# Editing a nanobody against a four helix bundle protein

The target is a four helix bundle protein from the Bacteroidota/Chlorobiota group.

Target sequence: MKKNDLLERTFKFGVDCIKFLRNLPNYPEYKVIRFQICKSATSLEANYEESQAGSSLKDFRNKIRISLRETRETNYWLRIIKSLSDFESSELDTLLQESFELKNIFGSILNNTKDKDNNIN

Starting nanobody, numbered sequentially along the chain: EVQLVESGGGLVQAGGSLRLSCAASGFTFSHAIMDWYRQAPGKQRVVVASILPNGNAEYSNSVKGRFTISRDNAKNTVYLQMNSLKPEDTAVYYCAALAISAYSHFKTYWGQGTQVTVSS

Computed backbone of the complex, before any changes:
């Protein structure tokens, strides 16, 4: 997948999270974590896709804020899994790094559009 | 590498028209927010028009109704049609793109600018 296409990158991240979740143990705490990541990882991707169809810069920025929030939540739950894990997982480490990078990307989009939001309509 | 190359600037009499072009490369143009900014002598660079990937456009109050931003995704080109030009529109006009580059950095990229001079 090309790293320069954020639509493809976010879609792949969501799918990779779901595939990883399939491999978690069946302890009760992982039931909650699976649900939360499945929700947040798909939501961050869906809201980024919706931002591309936005009617205004304000609508675009609102969708990006949602993607950022969901990405932070995904990162949080992945860190919880990391803390609970009994062994090393390169797949988990890859997802942790990707969630961190996506968080920074969404943050930079908001920073780079802040001044325009106040000056055009 | 992201490249934005503006053209079409020049000298025009007040009330006249100019069309600026910006040829873009090095990113997925159809997914980018494209802008025109201008910088008058001694002033800060300010946005005058912005166009979303779907073609929806927004303008500053100073140019609304006179300027039209458009994009041609097949040609990777953004345009600024400037009508009813005033001496106050005299500035260097910059093309800008909010896009992800080949290195997965999402930021604003800038062209070198094209001079527009409106004589009275």
């Amino acid at each position: 997948m090309k790293k320069n296409d954020l639509l493809e990158r976010t879609f792949k991240f969501g799918v990779d999270c779901i595939k990883f979740l399939r491999n978690l143990p069946n302890y009760p705490e992982y039931k909650v974590i699976r649900f939360q990541i499945c929700k947040s990882a798909t939501s961050l991707e869906a809201n980024y896709e919706e931002s591309q169809a936005g009617s205004s810069l304000k609508d675009f920025r609102n969708k990006i804020r949602i993607s950022l929030r969901e990405t932070r939540e995904t990162n949080y739950w992945l860190r919880i899994i990391k803390s609970l894990s009994d062994f090393e997982s390169s797949e988990l480490d890859t997802l942790l790094q990707e969630s961190f990078e996506l968080k920074n990307i969404f943050g930079s989009i908001l920073n780079n559009t802040k001044d325009k939001d106040n000056n055009i309509n | 590498e992201v490249q934005l190359v503006e053209s079409g600037g020049g000298l025009v009499q007040a009330g006249g028209s100019l069309r600026l072009s910006c040829a873009a490369s090095g990113f997925t143009f159809s997914h980018a927010i494209m802008d025109w900014y201008r910088q008058a002598p001694g002033k800060q660079r300010v946005v005058v028009a912005s166009i979303l990937p779907n073609g929806n456009a927004e303008y500053s109050n100073s140019v609304k109704g006179r300027f039209t931003i458009s994009r041609d995704n097949a040609k990777n080109t953004v345009y600024l049609q400037m009508n009813s030009l005033k001496p106050e529109d005299t500035a260097v006009y910059y093309c800008a793109a909010l896009a992800i580059s080949a290195y997965s950095h999402f930021k604003t990229y800038w062209g070198q600018g094209t001079q527009v001079t409106v004589s009275s």

All structures and binding outcomes here are computed predictions, not laboratory measurements.

Step 1. What does H105P do in the binder's CDR3 loop? Prediction: binding is weaker. H105 has no steady contact with the target, and the proline variant cannot be placed reliably, so contacts do not explain the loss. The starting design remains the baseline.

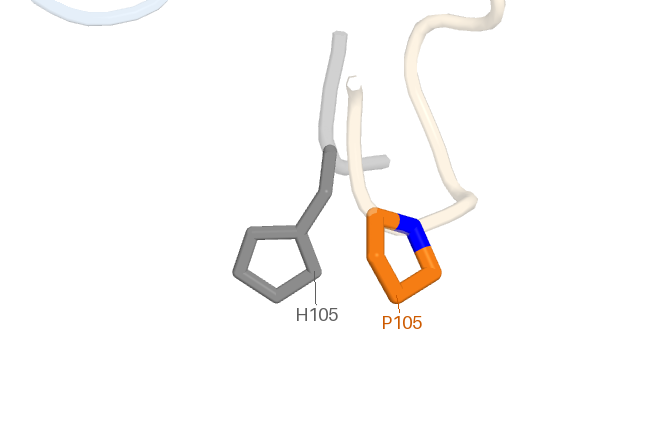
H105P, with no target residue near enough to draw; close-ups show the old side chain gray, the new one orange and target residues blue. Here and below, any dashes link polar atoms that lie close in one sampled model; some don't hold up in repeat predictions, and the text doesn't count them.

Step 2. What if F106A removes the neighboring aromatic ring? Prediction: binding is greatly improved. Phenylalanine rests against target L6 and I109 and hydrogen bonds to S108 through its backbone. Alanine gives up that packing, but its backbone bonds to both S108 and N112, and binder L98 now reaches target I109. The smaller residue may let the loop settle against the helix. F106A joins the baseline.

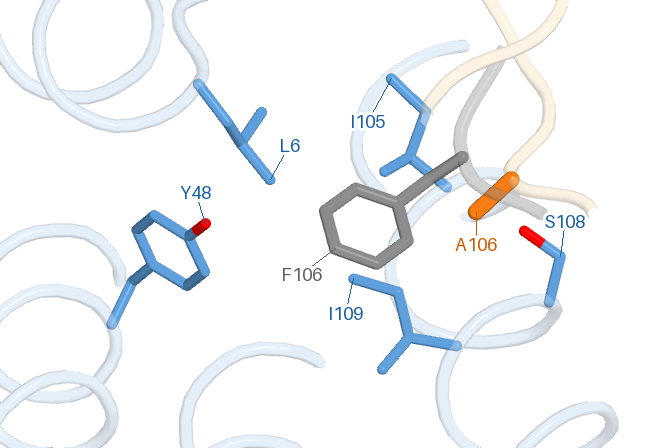
F106A among target L6, Y48, I105, S108 and I109.

Step 3. How does I33W fare in CDR1? Prediction: it ranks far worse. Isoleucine lies against target F60, while tryptophan touches both F60 and L57. Despite the added contact, the large ring probably crowds this site.

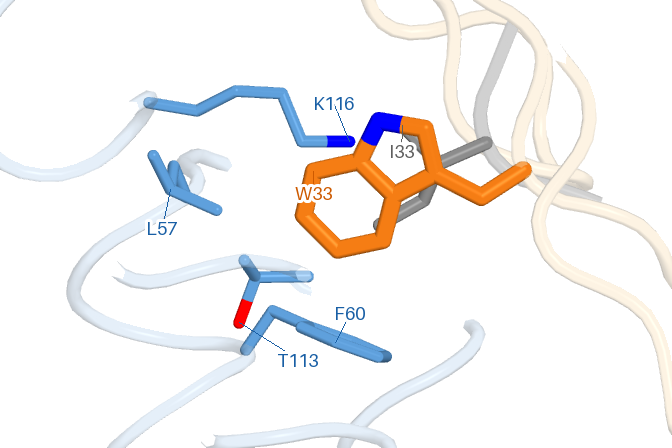
I33W with target L57, F60, T113 and K116.

Step 4. What follows from L98Y in CDR3? Prediction: binding is much weaker. Leucine meets target I109 and N112, whereas the tyrosine variant has no dependable modelled position. A longer, rigid side chain may not fit beside this helix.

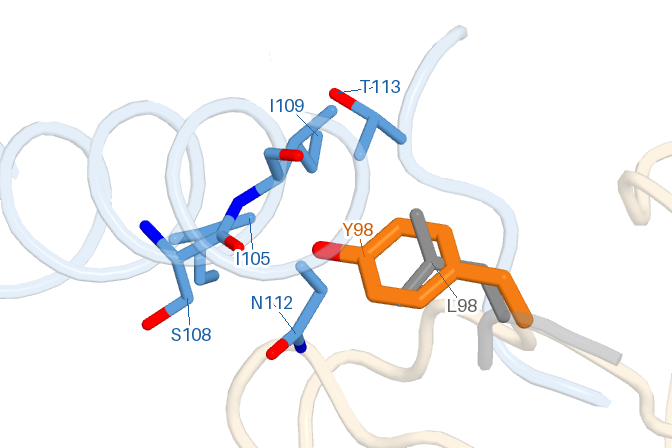
L98Y near target I109, N112 and T113.

Step 5. Does adding a positive charge to CDR3 with Y103K matter? Prediction: binding is essentially unchanged. Both residues contact target E101 and hydrogen bond to R9 through their backbone, a bond that needs no particular side chain. The baseline keeps tyrosine.

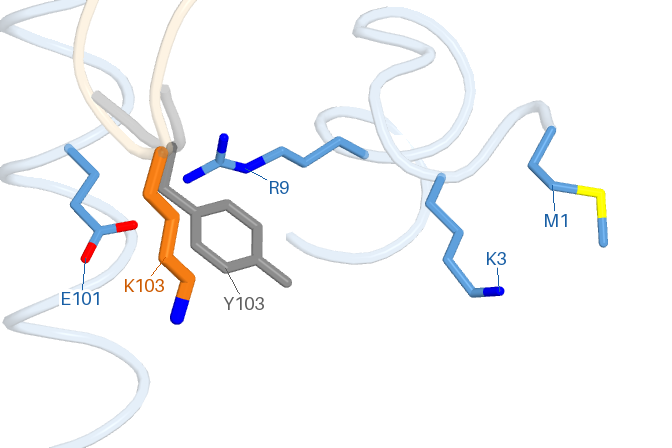
Y103K with target M1, K3, R9 and E101.

Step 6. What about Y59I in CDR2? Prediction: binding is reduced. Tyrosine shares a backbone-to-backbone hydrogen bond with target N121. Isoleucine makes no lasting contact, and binder K64 also loses its bond to N121, although binder A106 gains packing elsewhere. The branched side chain may shift the local backbone.

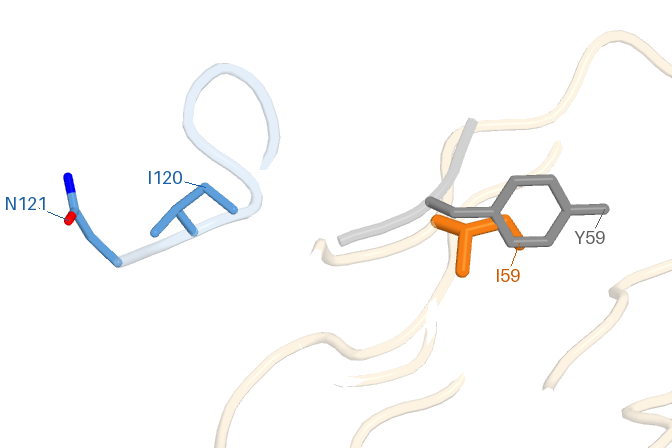
Y59I beside target I120 and N121.

Step 7. What happens when S104A removes a hydroxyl from CDR3? Prediction: the edit is harmless, ranking about the same. Serine sits against target E101, and alanine only grazes E101, N104 and I105. The hydroxyl seems dispensable, but the edit is not carried forward.

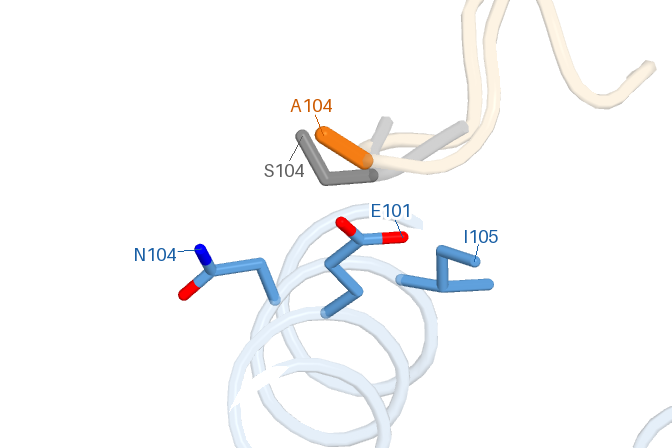
S104A with target E101, N104 and I105.

Step 8. How does CDR2 respond to L52Y? Prediction: binding is sharply reduced. Leucine contacts target S56. Tyrosine adds S55 and a hydrogen bond to the L57 backbone, but binder N54 loses its bond to the backbone of target G54. The ring may disturb how the two loops meet.

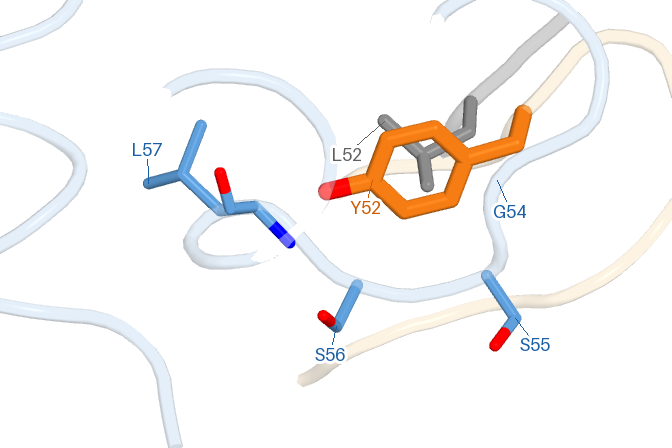
L52Y along target G54, S55, S56 and L57.

Step 9. What does D35E, the same charge on a longer side chain, do in CDR1? Prediction: it is very harmful. Aspartate lies against target K116 and forms a salt bridge with it. With glutamate, the binder's placement is uncertain, which suggests that reach matters as well as charge.

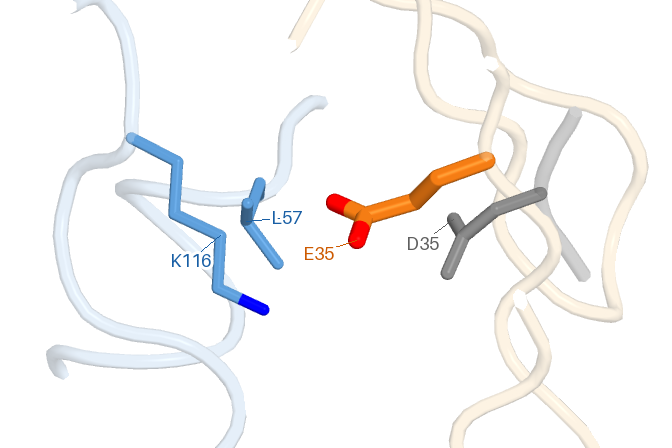
D35E with target L57 and K116.

Step 10. What does H105P do with F106A already present? Prediction: binding is stronger. Histidine brushes target I105 and S108, and proline brushes these and N104. Elsewhere, binder N56, I100 and A102 gain contacts with target S55, I109 and D5 respectively, while contacts with target L7 and A53 disappear. Proline restricts the backbone, perhaps to a shape that suits the target once the neighboring ring is gone. H105P enters the baseline.

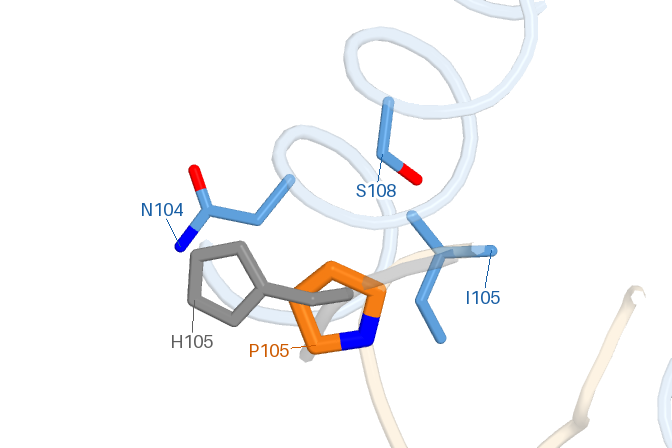
H105P near target N104, I105 and S108.

Step 11. What comes of putting a ring into CDR3 with S101F? Prediction: binding is improved. Both residues only skim target L6 and I105, though binder Y103 now leans on target R9. The local contacts explain little, so the effect may come through loop shape. The baseline takes on S101F.

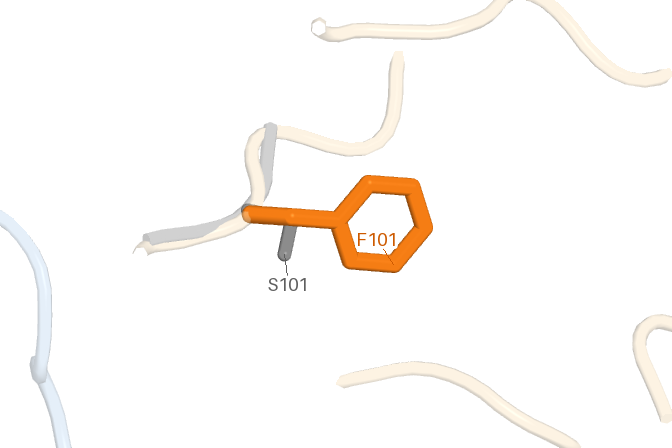
S101F, with no target residue close enough to show.

Step 12. And A102L, one position along? Prediction: it ranks far worse. Alanine nestles against target D5 and L6. Leucine contacts D5 and R9 instead, and both keep a backbone hydrogen bond to R9. The larger residue seems unable to tuck in beside L6.

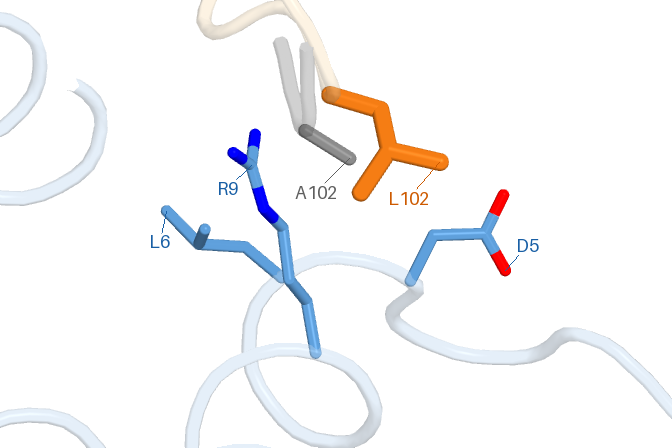
A102L with target D5, L6 and R9.

Step 13. How does L52Y fare on the present baseline? Prediction: binding is weaker. Tyrosine extends leucine's contact with target S56 to S55 and L57, and again bonds to the L57 backbone. Binder H31 loses target N4, and binder A102 trades target L6 for N4. As in step 8, local gains seem to cost fit elsewhere.

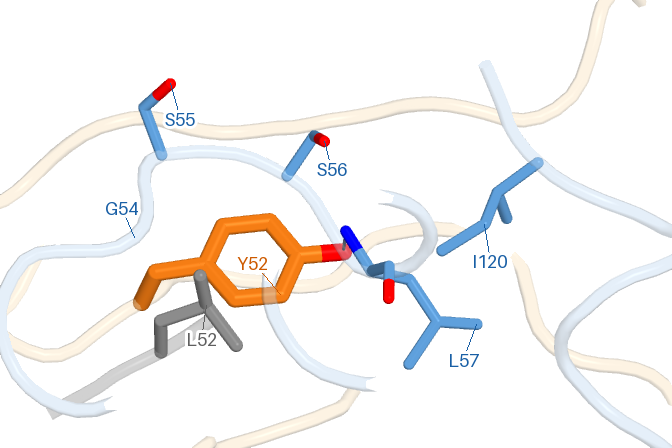
L52Y with target G54 through L57, and I120.

Step 14. What if Y103V puts a short, branched residue in CDR3? Prediction: binding is greatly reduced. Tyrosine lies against target R9, which valine scarcely reaches, and the binder's H31 and A102 lose target N4 and L6 respectively. Since lysine is tolerated on an earlier baseline, length may matter more than aromaticity.

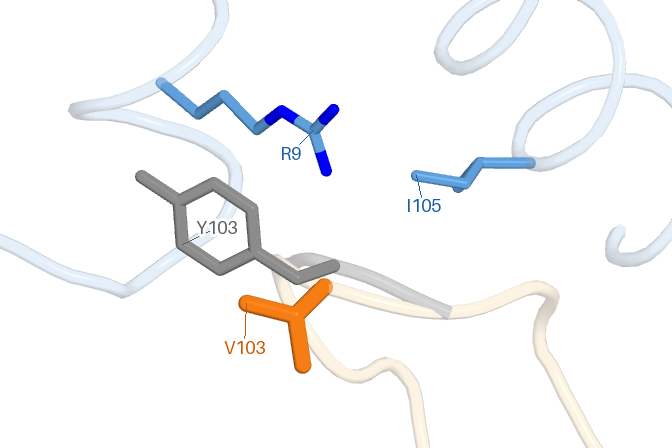
Y103V with target R9 and I105.

Step 15. Where does F101T in CDR3 rank? Prediction: it ranks worse. Threonine, like phenylalanine, makes only glancing contact with target L6 and I105, but binder Y103 moves from target R9 to D5. With serine also ranking below phenylalanine, the ring may help orient the loop toward R9.

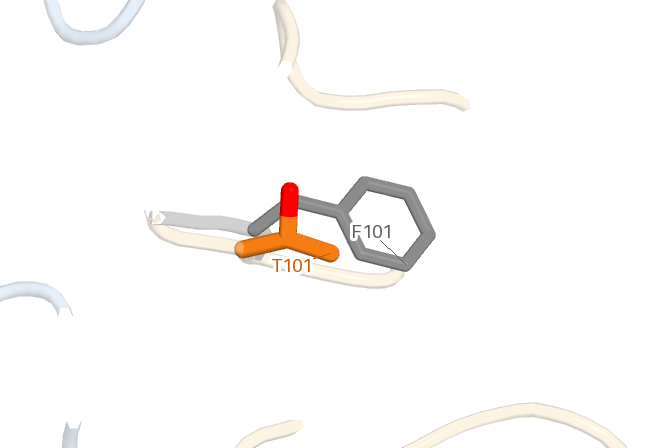
F101T, with no target residue within drawing range.

Step 16. What is the effect of E58Y in CDR2? Prediction: binding is much weaker. Both residues contact target S56, I120 and N121. Tyrosine adds S55 but hydrogen bonds to the backbone of S56 instead of L57, and contacts around target N4 and L6 rearrange. Glutamate's bond to L57 may help position the binder.

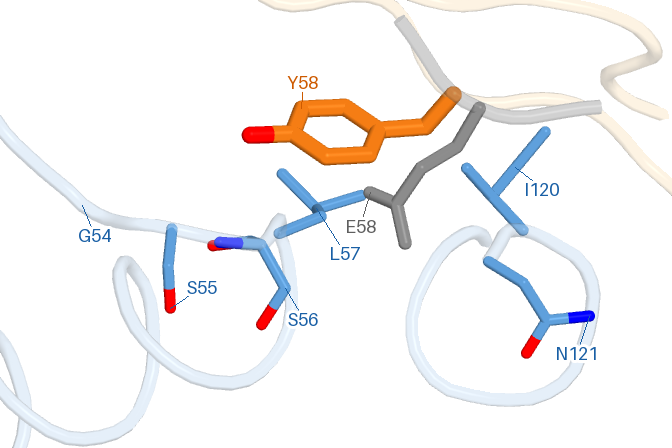
E58Y among target S55, S56, L57, I120 and N121.

Step 17. Does I100L, a swap between isomers in CDR3, make a difference? Prediction: it is very harmful. Both side chains touch target I109, so the contacts leave this unexplained. Isoleucine's branch near the backbone may matter for fit.

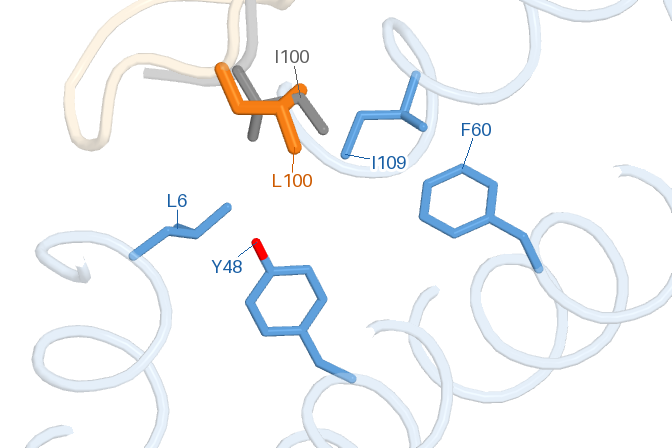
I100L with target L6, Y48, F60 and I109.

The best design carries F106A, H105P and S101F. It ranks far better than the start, and its interface is predicted with confidence.

Final sequence: EVQLVESGGGLVQAGGSLRLSCAASGFTFSHAIMDWYRQAPGKQRVVVASILPNGNAEYSNSVKGRFTISRDNAKNTVYLQMNSLKPEDTAVYYCAALAIFAYSPAKTYWGQGTQVTVSS

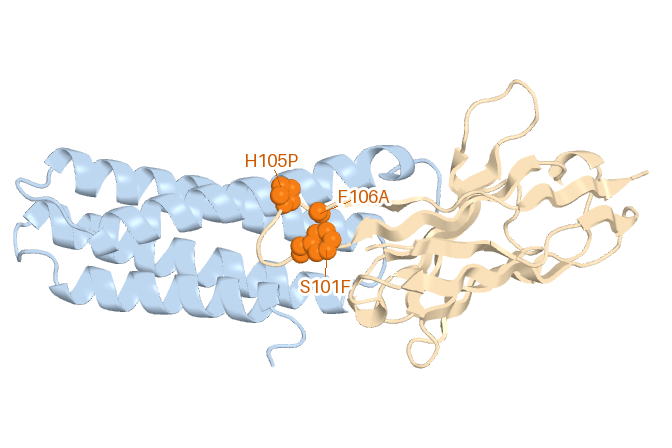
The final complex, with the target pale blue, the binder pale orange and the side chains that differ from the start as orange spheres.

What does this target want from a binder? Along the target helix bearing S108, I109 and N112, the predictions favor binder L98, I100 and a small A106, whose backbone joins binder T108 in hydrogen bonding to the helix. Proline at binder 105 is favored alongside A106, but not F106. Facing target D5, L6 and R9, they favor a small residue at binder 102 and a long one at 103, with phenylalanine at 101 perhaps helping indirectly.

Elsewhere, the predictions favor the binder's compact, hydrophobic I33 against target F60 and its short, acidic D35 against target K116. Binder L52 and E58 meet the target loop around S56, and binder Y59 pairs its backbone with target N121. The predictions argue against extra bulk at binder 33, 52, 58, 98 and 102, even where it adds contacts, against the short, branched replacements Y59I, F101T and Y103V, and against treating D35E or I100L as safe because the chemistry is similar.